# Designing a minibinder for an Rhs protein

The target is the type IV secretion protein Rhs from Burkholderiaceae.

Target sequence: MSQKKDLTHRHYHLDMPQASSAELADIFAFEGERAIGEPGRYAIRFTHPQPDLSRTDYLNKPAAFVIQPPFNPLTTLKPEAERRVQGVITSFSQRGSSRDETTYEVVLESRLALLRNTPKCRFFLDKSFPEIIEQILREHGFDRIHGSFEFNLYRTYRKRGFVMQWGEDDLTFITRLCRRSGIWFVCEEGTSATRSGEKHGATCRGPSGVSTAGCC

Starting binder sequence: GNINFDPDETLEELKREYDGAEKFYFMYKEKAKNTEDEKEKQRIYSELEMPAYDAMLEIKEEYERRKAQ

Co-folded model of the target and the binder:
């Protein structure tokens, strides 16, 4: 297991603990978007020596898009931590093949994107919008103890007599409730200081929007 | 009444809530009608259909009360 360090050459990779084939993915382009009130989204294109990667190995699986800053041991005074964008793969496609390599594209989104589920018809009685939003987040396995969501809400939110979800998925519904009540949210990326991927989910903070694009 | 209405709700909002509750009432009424299992039919009636109907009536009553002011 001889290892030649080439950190000066490798800037991006896809970390998928449940899809070992991702280790051979050679990322050459990506386009990222973050906006208030939306899951973060990265479209990531890579080449791979295998022509028939399995969609089921990628779809709905946890993933991190890892961005490693350049490091030169002779000139870099303080190495920067890697940046990790945590999420789930919500799209997998094969874009083309050459003789030696096949091009794939994945879409990595914040875990909140999983709330784009089968549209529902239900109603809620005598609940505030934050109470409804929390109930729905908890239905999807988010919790405060593991820090997958955090409310920084300081106003009093009145209980509403009747709130209807009619023919819309959970993400659309909670986004609408946020919009109507002056709540905004942003899906945080993973922390660059930790490799174990400890925190992801929705958070309520001041306005912020970010678009990111790169060519490897 | 079981619903605590927000005093800042508008008449337009109350009308939308009424229309929503009415849609749920008729949806669950039809679902109960088409359910053969008597235990499940009774569950739909008591847990879904009647709560929607009760909400529909309470919202209408509040709408009319405010409209009359």
């Amino acid at each position: 297991m001889s290892q030649k360090k080439d950190l000066t050459h490798r800037h991006y990779h896809l970390d998928m603990p449940q899809a070992s084939s991702a280790e051979l993915a050679d990322i050459f382009a990506f386009e990222g978007e973050r906006a208030i009130g939306e899951p973060g989204r990265y479209a990531i294109r890579f080449t791979h020596p295998q022509p028939d990667l399995s969609r089921t190995d990628y779809l709905n699986k946890p993933a991190a898009f890892v961005i490693q800053p350049p490091f030169n041991p002779l000139t870099t005074l303080k190495p920067e931590a890697e940046r990790r964008v945590q999420g789930v793969i919500t799209s997998f496609s094969q874009r083309g093949s050459s003789r030696d390599e096949t091009t794939y594209e994945v879409v990595l989104e914040s875990r909140l994107a999983l709330l784009r589920n089968t549209p529902k018809c239900r109603f809620f009685l005598d609940k505030s919008f934050p109470e409804i939003i929390e109930q729905i987040l908890r239905e999807h396995g988010f919790d405060r103890i593991h820090g997958s969501f955090e409310f920084n809400l300081y106003r009093t939110y009145r209980k509403r007599g009747f709130v209807m979800q009619w023919g819309e998925d959970d993400l659309t519904f909670i986004t609408r409730l946020c919009r109507r009540s002056g709540i905004w949210f942003v899906c945080e990326e993973g922390t660059s200081a930790t490799r174990s991927g400890e925190k992801h989910g929705a958070t309520c903070r001041g306005p912020s929007g970010v678009s990111t694009a790169g060519c490897c | 009444g079981n619903i605590n209405f927000d005093p800042d709700e508008t008449l337009e909002e109350l009308k939308r809530e009424y229309d929503g509750a009415e849609k749920f009432y008729f949806m669950y009424k039809e679902k109960a009608k088409n359910t053969e299992d008597e235990k499940e039919k009774q569950r739909i009636y008591s847990e879904l259909e009647m709560p929607a109907y009760d909400a529909m009536l309470e919202i209408k009553e509040e709408y009319e009360r405010r409209k009359a002011q």

Every structure and change in binding described here is a computed prediction, not a measurement.

## The opening loop and the two helices

The first candidate carries I3T and N4R in the binder's opening loop, where Ile3 rests against target Gly161 and Asn4 grazes target Asp126. Are these mutations likely to make the binder stickier?

Result: No, likely about unchanged, so the starting design remains the current lead. Thr3 makes a backbone hydrogen bond to target Arg158, while Arg4 and binder Asp6 gain salt bridges to target Asp126 and Arg160, respectively. Binder Glu17 loses target Phe162, perhaps offsetting those gains.

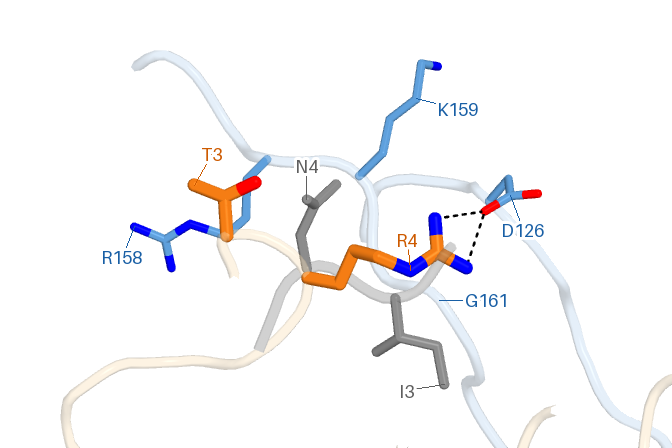
I3T and N4R near target Asp126, Arg158 and Gly161, with old side chains gray, new ones orange and target residues blue. In every panel, a dashed line is a polar contact in that particular model; the description keeps to bonds found in a majority of the models.

In the binder's first helix, Glu17 and Ala21 both lie against target Phe162. Would E17W with A21R help or hurt the interaction?

Result: Hurt, and badly, in the prediction. No reliable bound arrangement emerges, possibly because two larger side chains crowd the target's ring.

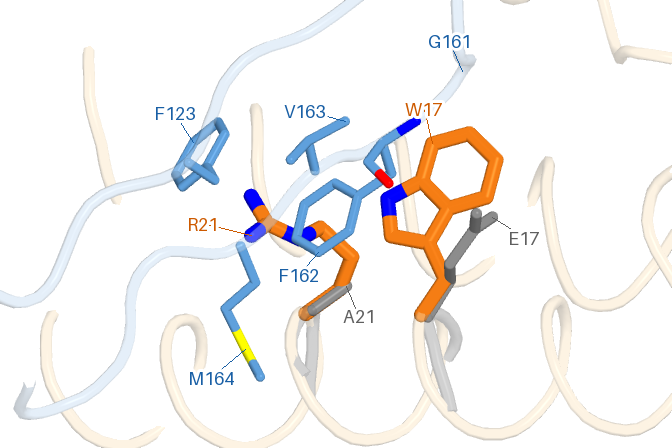
E17W and A21R overlaid on the earlier pose, near target Phe123, Phe162 and Met164.

Binder Asn4 only brushes target Asp126, and Leu48, in the second helix, only brushes target Phe123. Do N4S and L48G leave binding intact?

Result: Yes, and predicted binding improves greatly, making this the current lead. Ser4 forms a backbone hydrogen bond to target Asp126, while Gly48 stays at the fringe of target Phe123. A better-seated loop or less bulk at position 48 could be responsible.

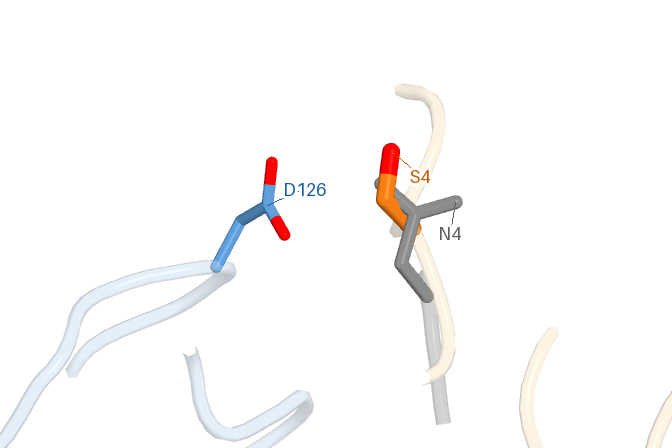
N4S beside target Asp126.

This candidate combines S4L, E9M, E17Y and F24Y. Binder Ser4 bonds to target Asp126, Glu9 skims target Arg158 and Gly161, and Glu17 meets target Gly161 and Phe162. Phe24 nestles among target Cys121, Arg122, Phe123, Phe162, Met164 and Trp166. How would it fare against the current lead?

Result: Likely far worse, with no dependable pose. Tyrosine's hydroxyl may suit that largely nonpolar patch poorly, though any of the four mutations could contribute.

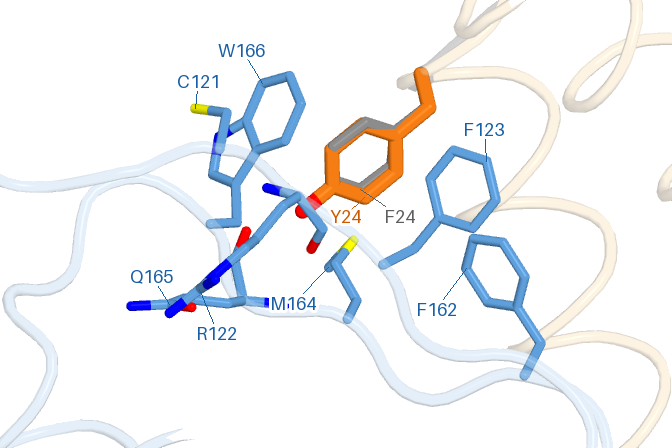
F24Y overlaid on the earlier pose, among target Cys121, Phe123, Phe162, Met164 and Trp166.

Binder Lys23 leans on target Trp166, while binder Glu58 has no lasting contact with the target. Are K23W and E58D likely to make the binder stickier?

Result: No, likely much less sticky. The binder cannot be placed with confidence, so no contacts reveal whether one mutation or the pairing is responsible.

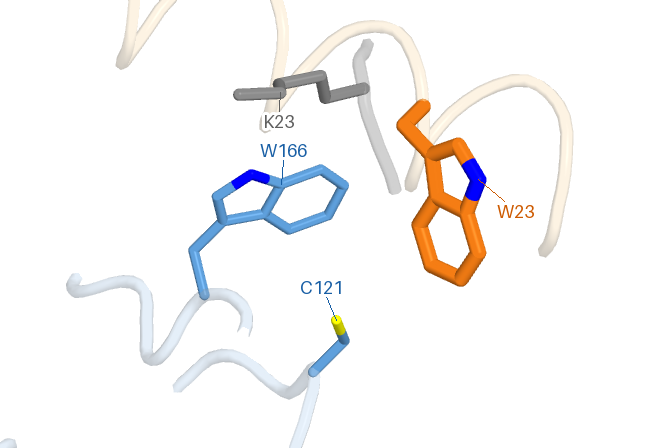
K23W beside target Cys121 and Trp166.

S4N restores the original residue where binder Ser4 bonds to target Asp126, and A21Y replaces the alanine touching target Phe162. Would the pair help or hurt?

Result: It is predicted to hurt severely, leaving no convincing complex. Both large replacements for Ala21 accompany steep losses, which suggests limited room there, although neither is tested alone.

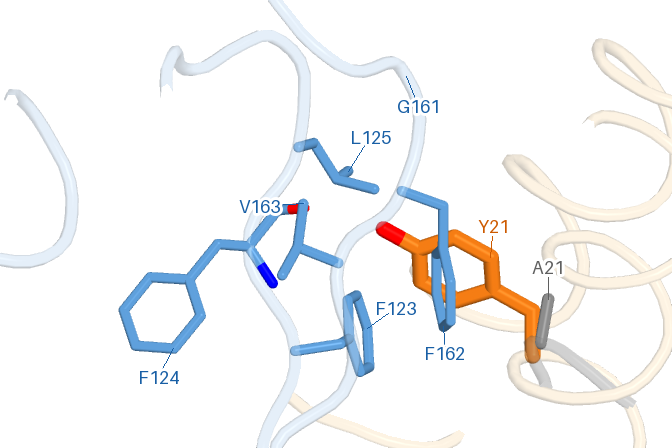
A21Y overlaid on the earlier pose, near target Phe123, Leu125 and Phe162.

## Around the target's arginines and Trp166

Binder Ile3 touches target Gly161, Ser4 bonds to target Asp126, Phe5 has no regular partner, and Lys23 rests on target Trp166. Do I3L, S4W, F5R and K23W together leave binding intact?

Result: Yes, and modelled binding improves, so all four join Gly48 in the current lead. Leu3 keeps target Gly161, Trp4 lies against target Arg158 and Arg160, Arg5 stays unengaged, and Trp23 covers target Cys121 and Trp166. Broad tryptophan rings pair well with both arginines and aromatics, which may explain the gain.

The pose also shifts. Binder Asp6 and Glu13 form salt bridges with target Arg180, and binder Arg16 reaches target Trp166. Meanwhile, binder Asp6, Phe24 and Met27 lose their packing with target Arg158, Phe162 and Cys121, respectively. Since K23W also appears in the loss with E58D, it is no guarantee of improvement.

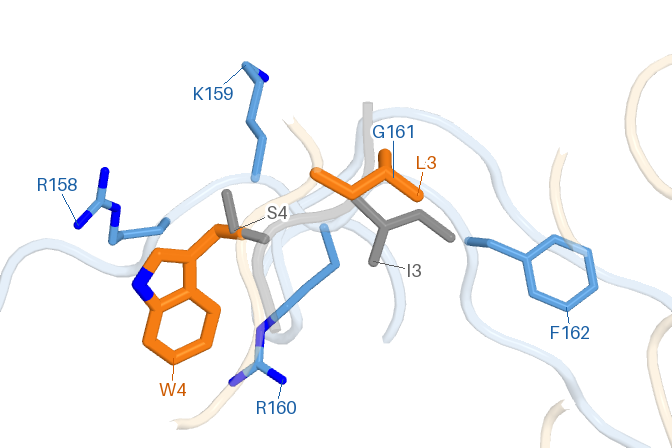
S4W and I3L near target Arg158, Arg160 and Gly161, with the old binder overlaid on the new pose.

Binder Leu3 now sits against target Gly161, and Arg16 against target Trp166. Were the binder to carry L3F and R16K, how would it fare?

Result: Likely worse than the current lead. Phe3 retains target Gly161, but Lys16 only grazes target Met164 and Trp166. Arginine's flat, charged end may fit against a tryptophan better than lysine's amine does.

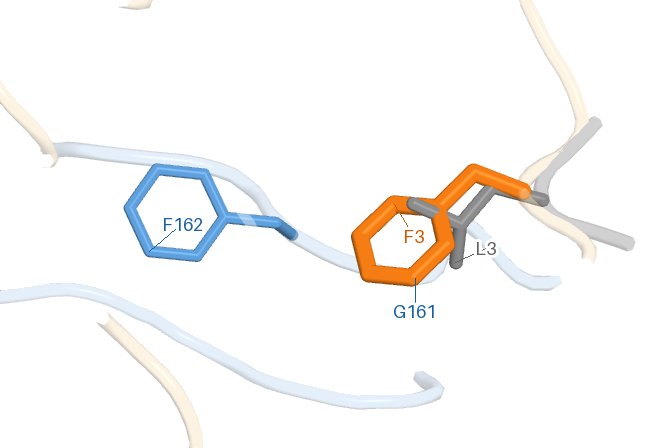
L3F beside target Gly161 and Phe162.

Binder Trp4 lies along target Arg158 and Arg160, while Gly20 scarcely reaches target Met164 and Trp166. Are W4E and G20M likely to make the binder stickier?

Result: No, likely far less sticky. Glu4 forms a salt bridge with target Arg158, and Met20 presses against target Met164 and Trp166. However, both bridges to target Arg180 disappear, as does binder Arg16's hold on target Trp166. Those losses may outweigh the local gains.

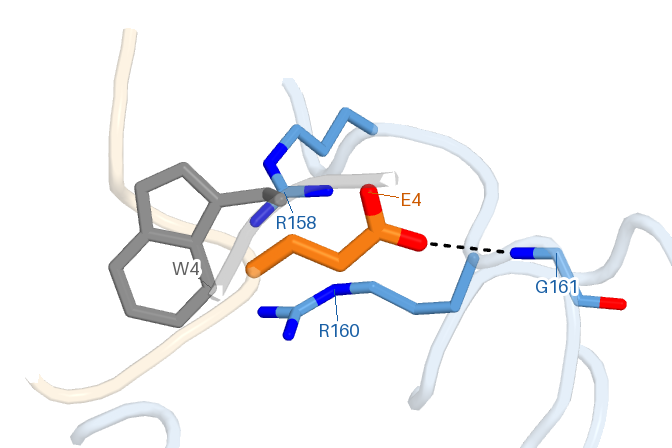
W4E near target Arg158, Arg160 and Gly161, with the old binder overlaid on the new pose.

## The patch around target Phe123

Binder Phe24 sits among target Cys121, Arg122, Phe123, Met164 and Trp166, and Leu3 meets target Gly161. Would L3Y with F24L help or hurt?

Result: Hurt, by a wide predicted margin, with no trustworthy pose. Leucine is hydrophobic but may be a poor substitute for a flat ring among aromatic neighbours. Tyr3 could also contribute.

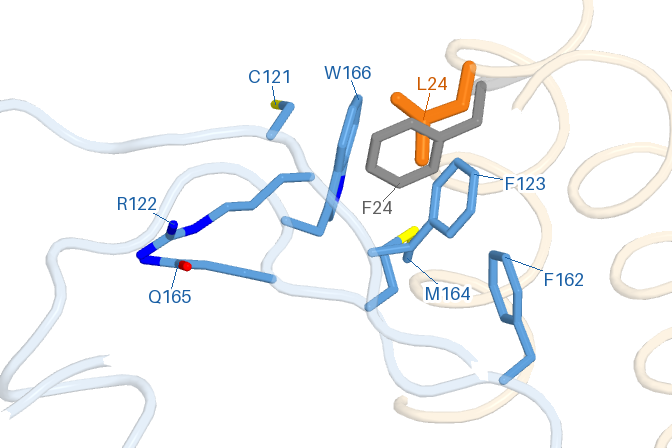
F24L among target Cys121, Phe123, Met164 and Trp166.

One helical turn from Phe24, binder Tyr28 shares its contact with target Phe123. Do F24N and Y28F leave binding intact?

Result: No, they sharply impair predicted binding, and the binder's placement becomes uncertain. Y28F removes only a hydroxyl, so the likelier cause is a small, polar asparagine in the nonpolar patch.

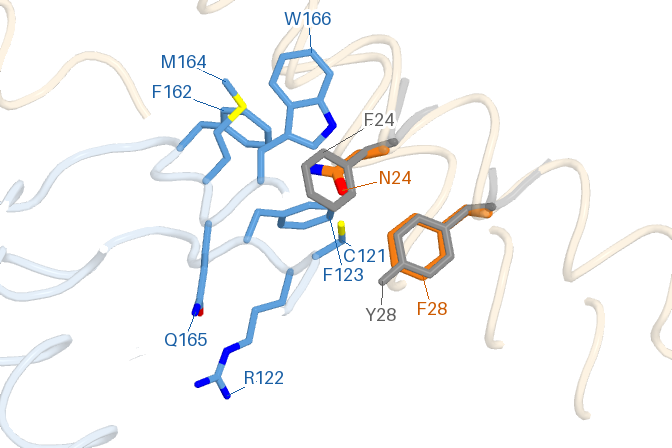
F24N and Y28F overlaid on the earlier pose, near target Phe123, Met164 and Trp166.

Binder Trp4 contacts target Arg158 and Arg160, Arg16 and Phe24 share target Trp166, and Gly48 skims target Phe123. How would a candidate with W4L, R16E, F24Y and G48K fare?

Result: Likely far worse than the current lead, with no clear binding pose. Tyr24 again accompanies a large loss, but removing the Trp4 ring, reversing a charge and enlarging Gly48 are plausible causes too.

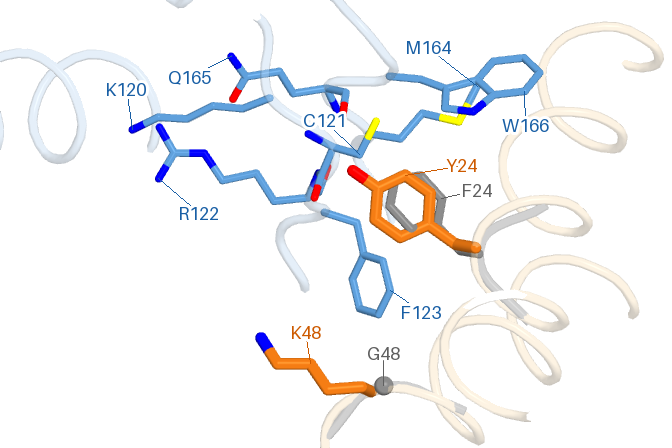
F24Y and G48K overlaid on the earlier pose, near target Lys120, Phe123 and Trp166.

Next come R16L, E17G, F24W and A55M. Binder Arg16 touches target Trp166, Glu17 brushes target Phe162 and Met164, Phe24 fills the nonpolar patch, and Ala55 meets target Phe162. Is this candidate likely to be stickier?

Result: No, likely less sticky. The binder adopts a different pose, with Trp24 against a surface that includes target Cys178, Ile183, Trp184 and Phe185, hydrogen bonding to the backbone of the first two. Met55 meets target Arg179 and Arg180, while Leu16 and Gly17 hardly engage. Tryptophan may fit the original patch poorly, though the move cannot be assigned to one mutation.

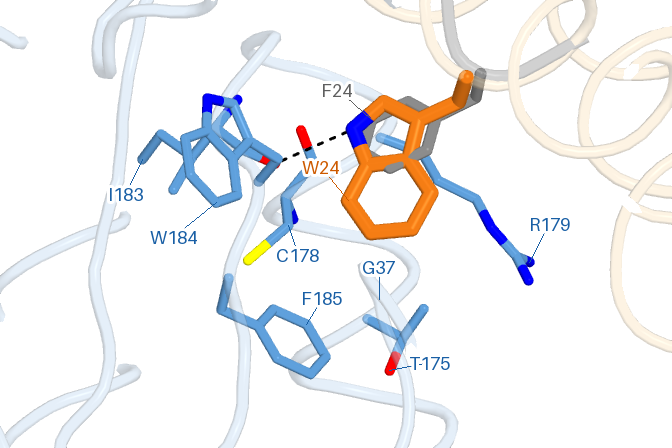
F24W near target Cys178, Ile183, Trp184 and Phe185, with the old binder overlaid on the new pose.

Binder Pro51 rests on target Phe123 and Leu125, and Gly20 lies just within reach of target Met164 and Trp166. Would G20A with P51I help or hurt?

Result: The pair is expected to hurt greatly. Ala20 settles against target Met164 and Trp166, Ile51 trades target Phe123 for Phe162, and binder Ala21 moves from target Phe162 to Met164. Other contacts form too, so the loss is not readily explained. Considering G20M as well, a side chain at position 20 may disturb how the helix sits.

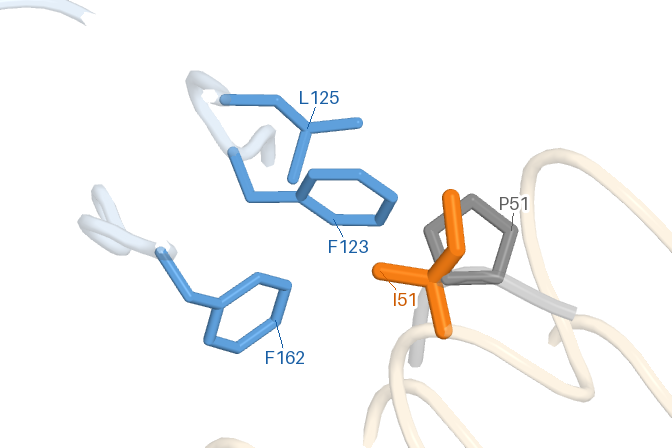
P51I beside target Phe123, Leu125 and Phe162.

## The edges and centre of the interface

Binder Trp4 covers target Arg158 and Arg160, Glu17 grazes target Phe162 and Met164, and neither Arg5 nor Phe26 consistently reaches the target. Do W4T, R5F, E17Q and F26Y leave binding intact?

Result: No, computed binding falls steeply. Thr4 makes backbone hydrogen bonds with target Asp126 and Gly161, Gln17 meets target Phe162, and Phe5 and Tyr26 remain unengaged. The new bonds may not compensate for losing the ring against the arginines.

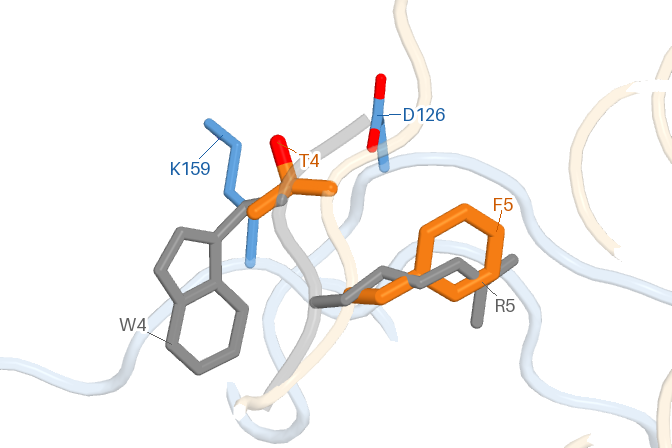
W4T and R5F near target Asp126 and Lys159, with the old binder overlaid on the new pose.

Binder Trp23 lies against target Cys121 and Trp166. Lighter contacts link binder Glu17 to target Phe162 and Met164, Asp19 to target Trp166, and Ala52 to target Phe123. How would the binder fare with E17F, D19W, W23M and A52V?

Result: Likely far worse than the current lead. No credible complex emerges to explain why, but added bulk at the edges or loss of the Trp23 ring could matter.

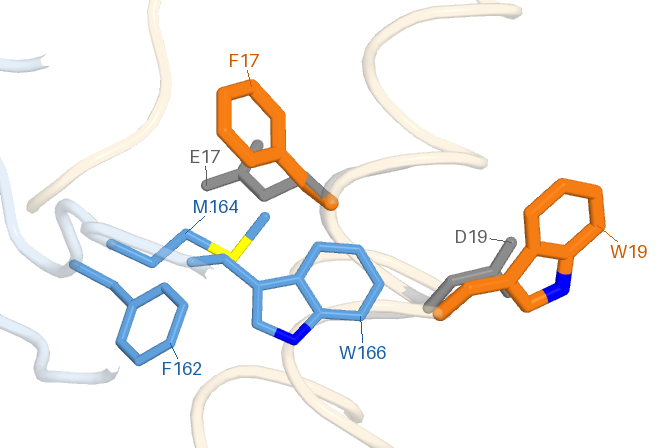
E17F and D19W overlaid on the earlier pose, near target Phe162, Met164 and Trp166.

Binder Asp6 forms a salt bridge with target Arg180, while Phe24, Tyr28 and, faintly, Gly48 all touch target Phe123. Are D6A, F24S, Y28V and G48Y likely to make the binder stickier?

Result: No, likely much less sticky, and the pose is unresolved. Removing two contacting rings and a paired charge probably strips away too much of the interface.

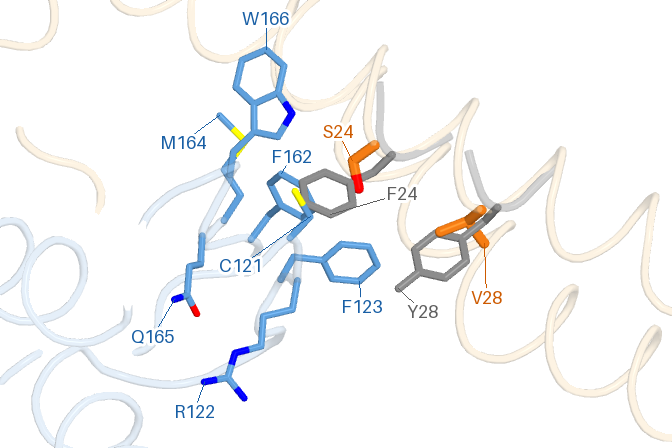
F24S and Y28V overlaid on the earlier pose, near target Phe123, Met164 and Trp166.

## What this target wants from a binder

The best design carries I3L, N4W, F5R, K23W and L48G relative to the start. It is predicted to bind far better, with a confidently modelled interface.

Final sequence: GNLWRDPDETLEELKREYDGAEWFYFMYKEKAKNTEDEKEKQRIYSEGEMPAYDAMLEIKEEYERRKAQ

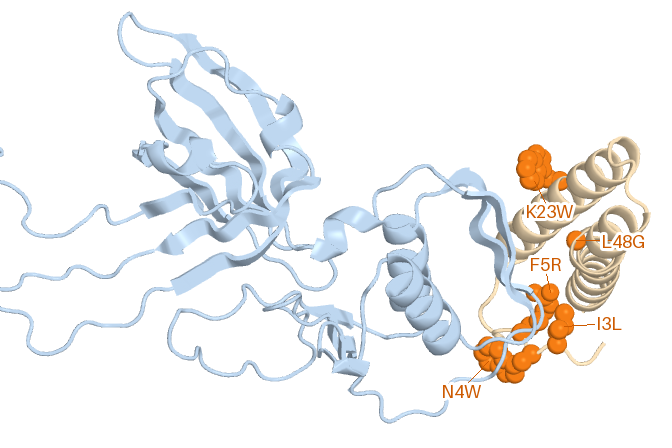
The final complex, with the target pale blue, the binder pale orange and side chains that differ from the start as orange spheres.

The predictions favor an aromatic centre: binder Phe24 among target Cys121, Arg122, Phe123, Met164 and Trp166, flanked by binder Trp23 and Tyr28. Around it they favor compact residues, with Ala21 and Ala55 against target Phe162, Pro51 against target Phe123 and Leu125, and glycines at binder positions 20 and 48.

Farther out, they favor binder Leu3 against target Gly161 and a broad ring at position 4 against target Arg158 and Arg160. Acidic binder residues Asp6 and Glu13 pair with target Arg180, and binder Arg16 lies on target Trp166.

They disfavor replacing binder Phe24, Trp4 or Arg16, enlarging Gly20 or Ala21, and adding local contacts at the expense of the wider fit. Because every candidate changes several residues, these preferences are inferences from combinations of mutations.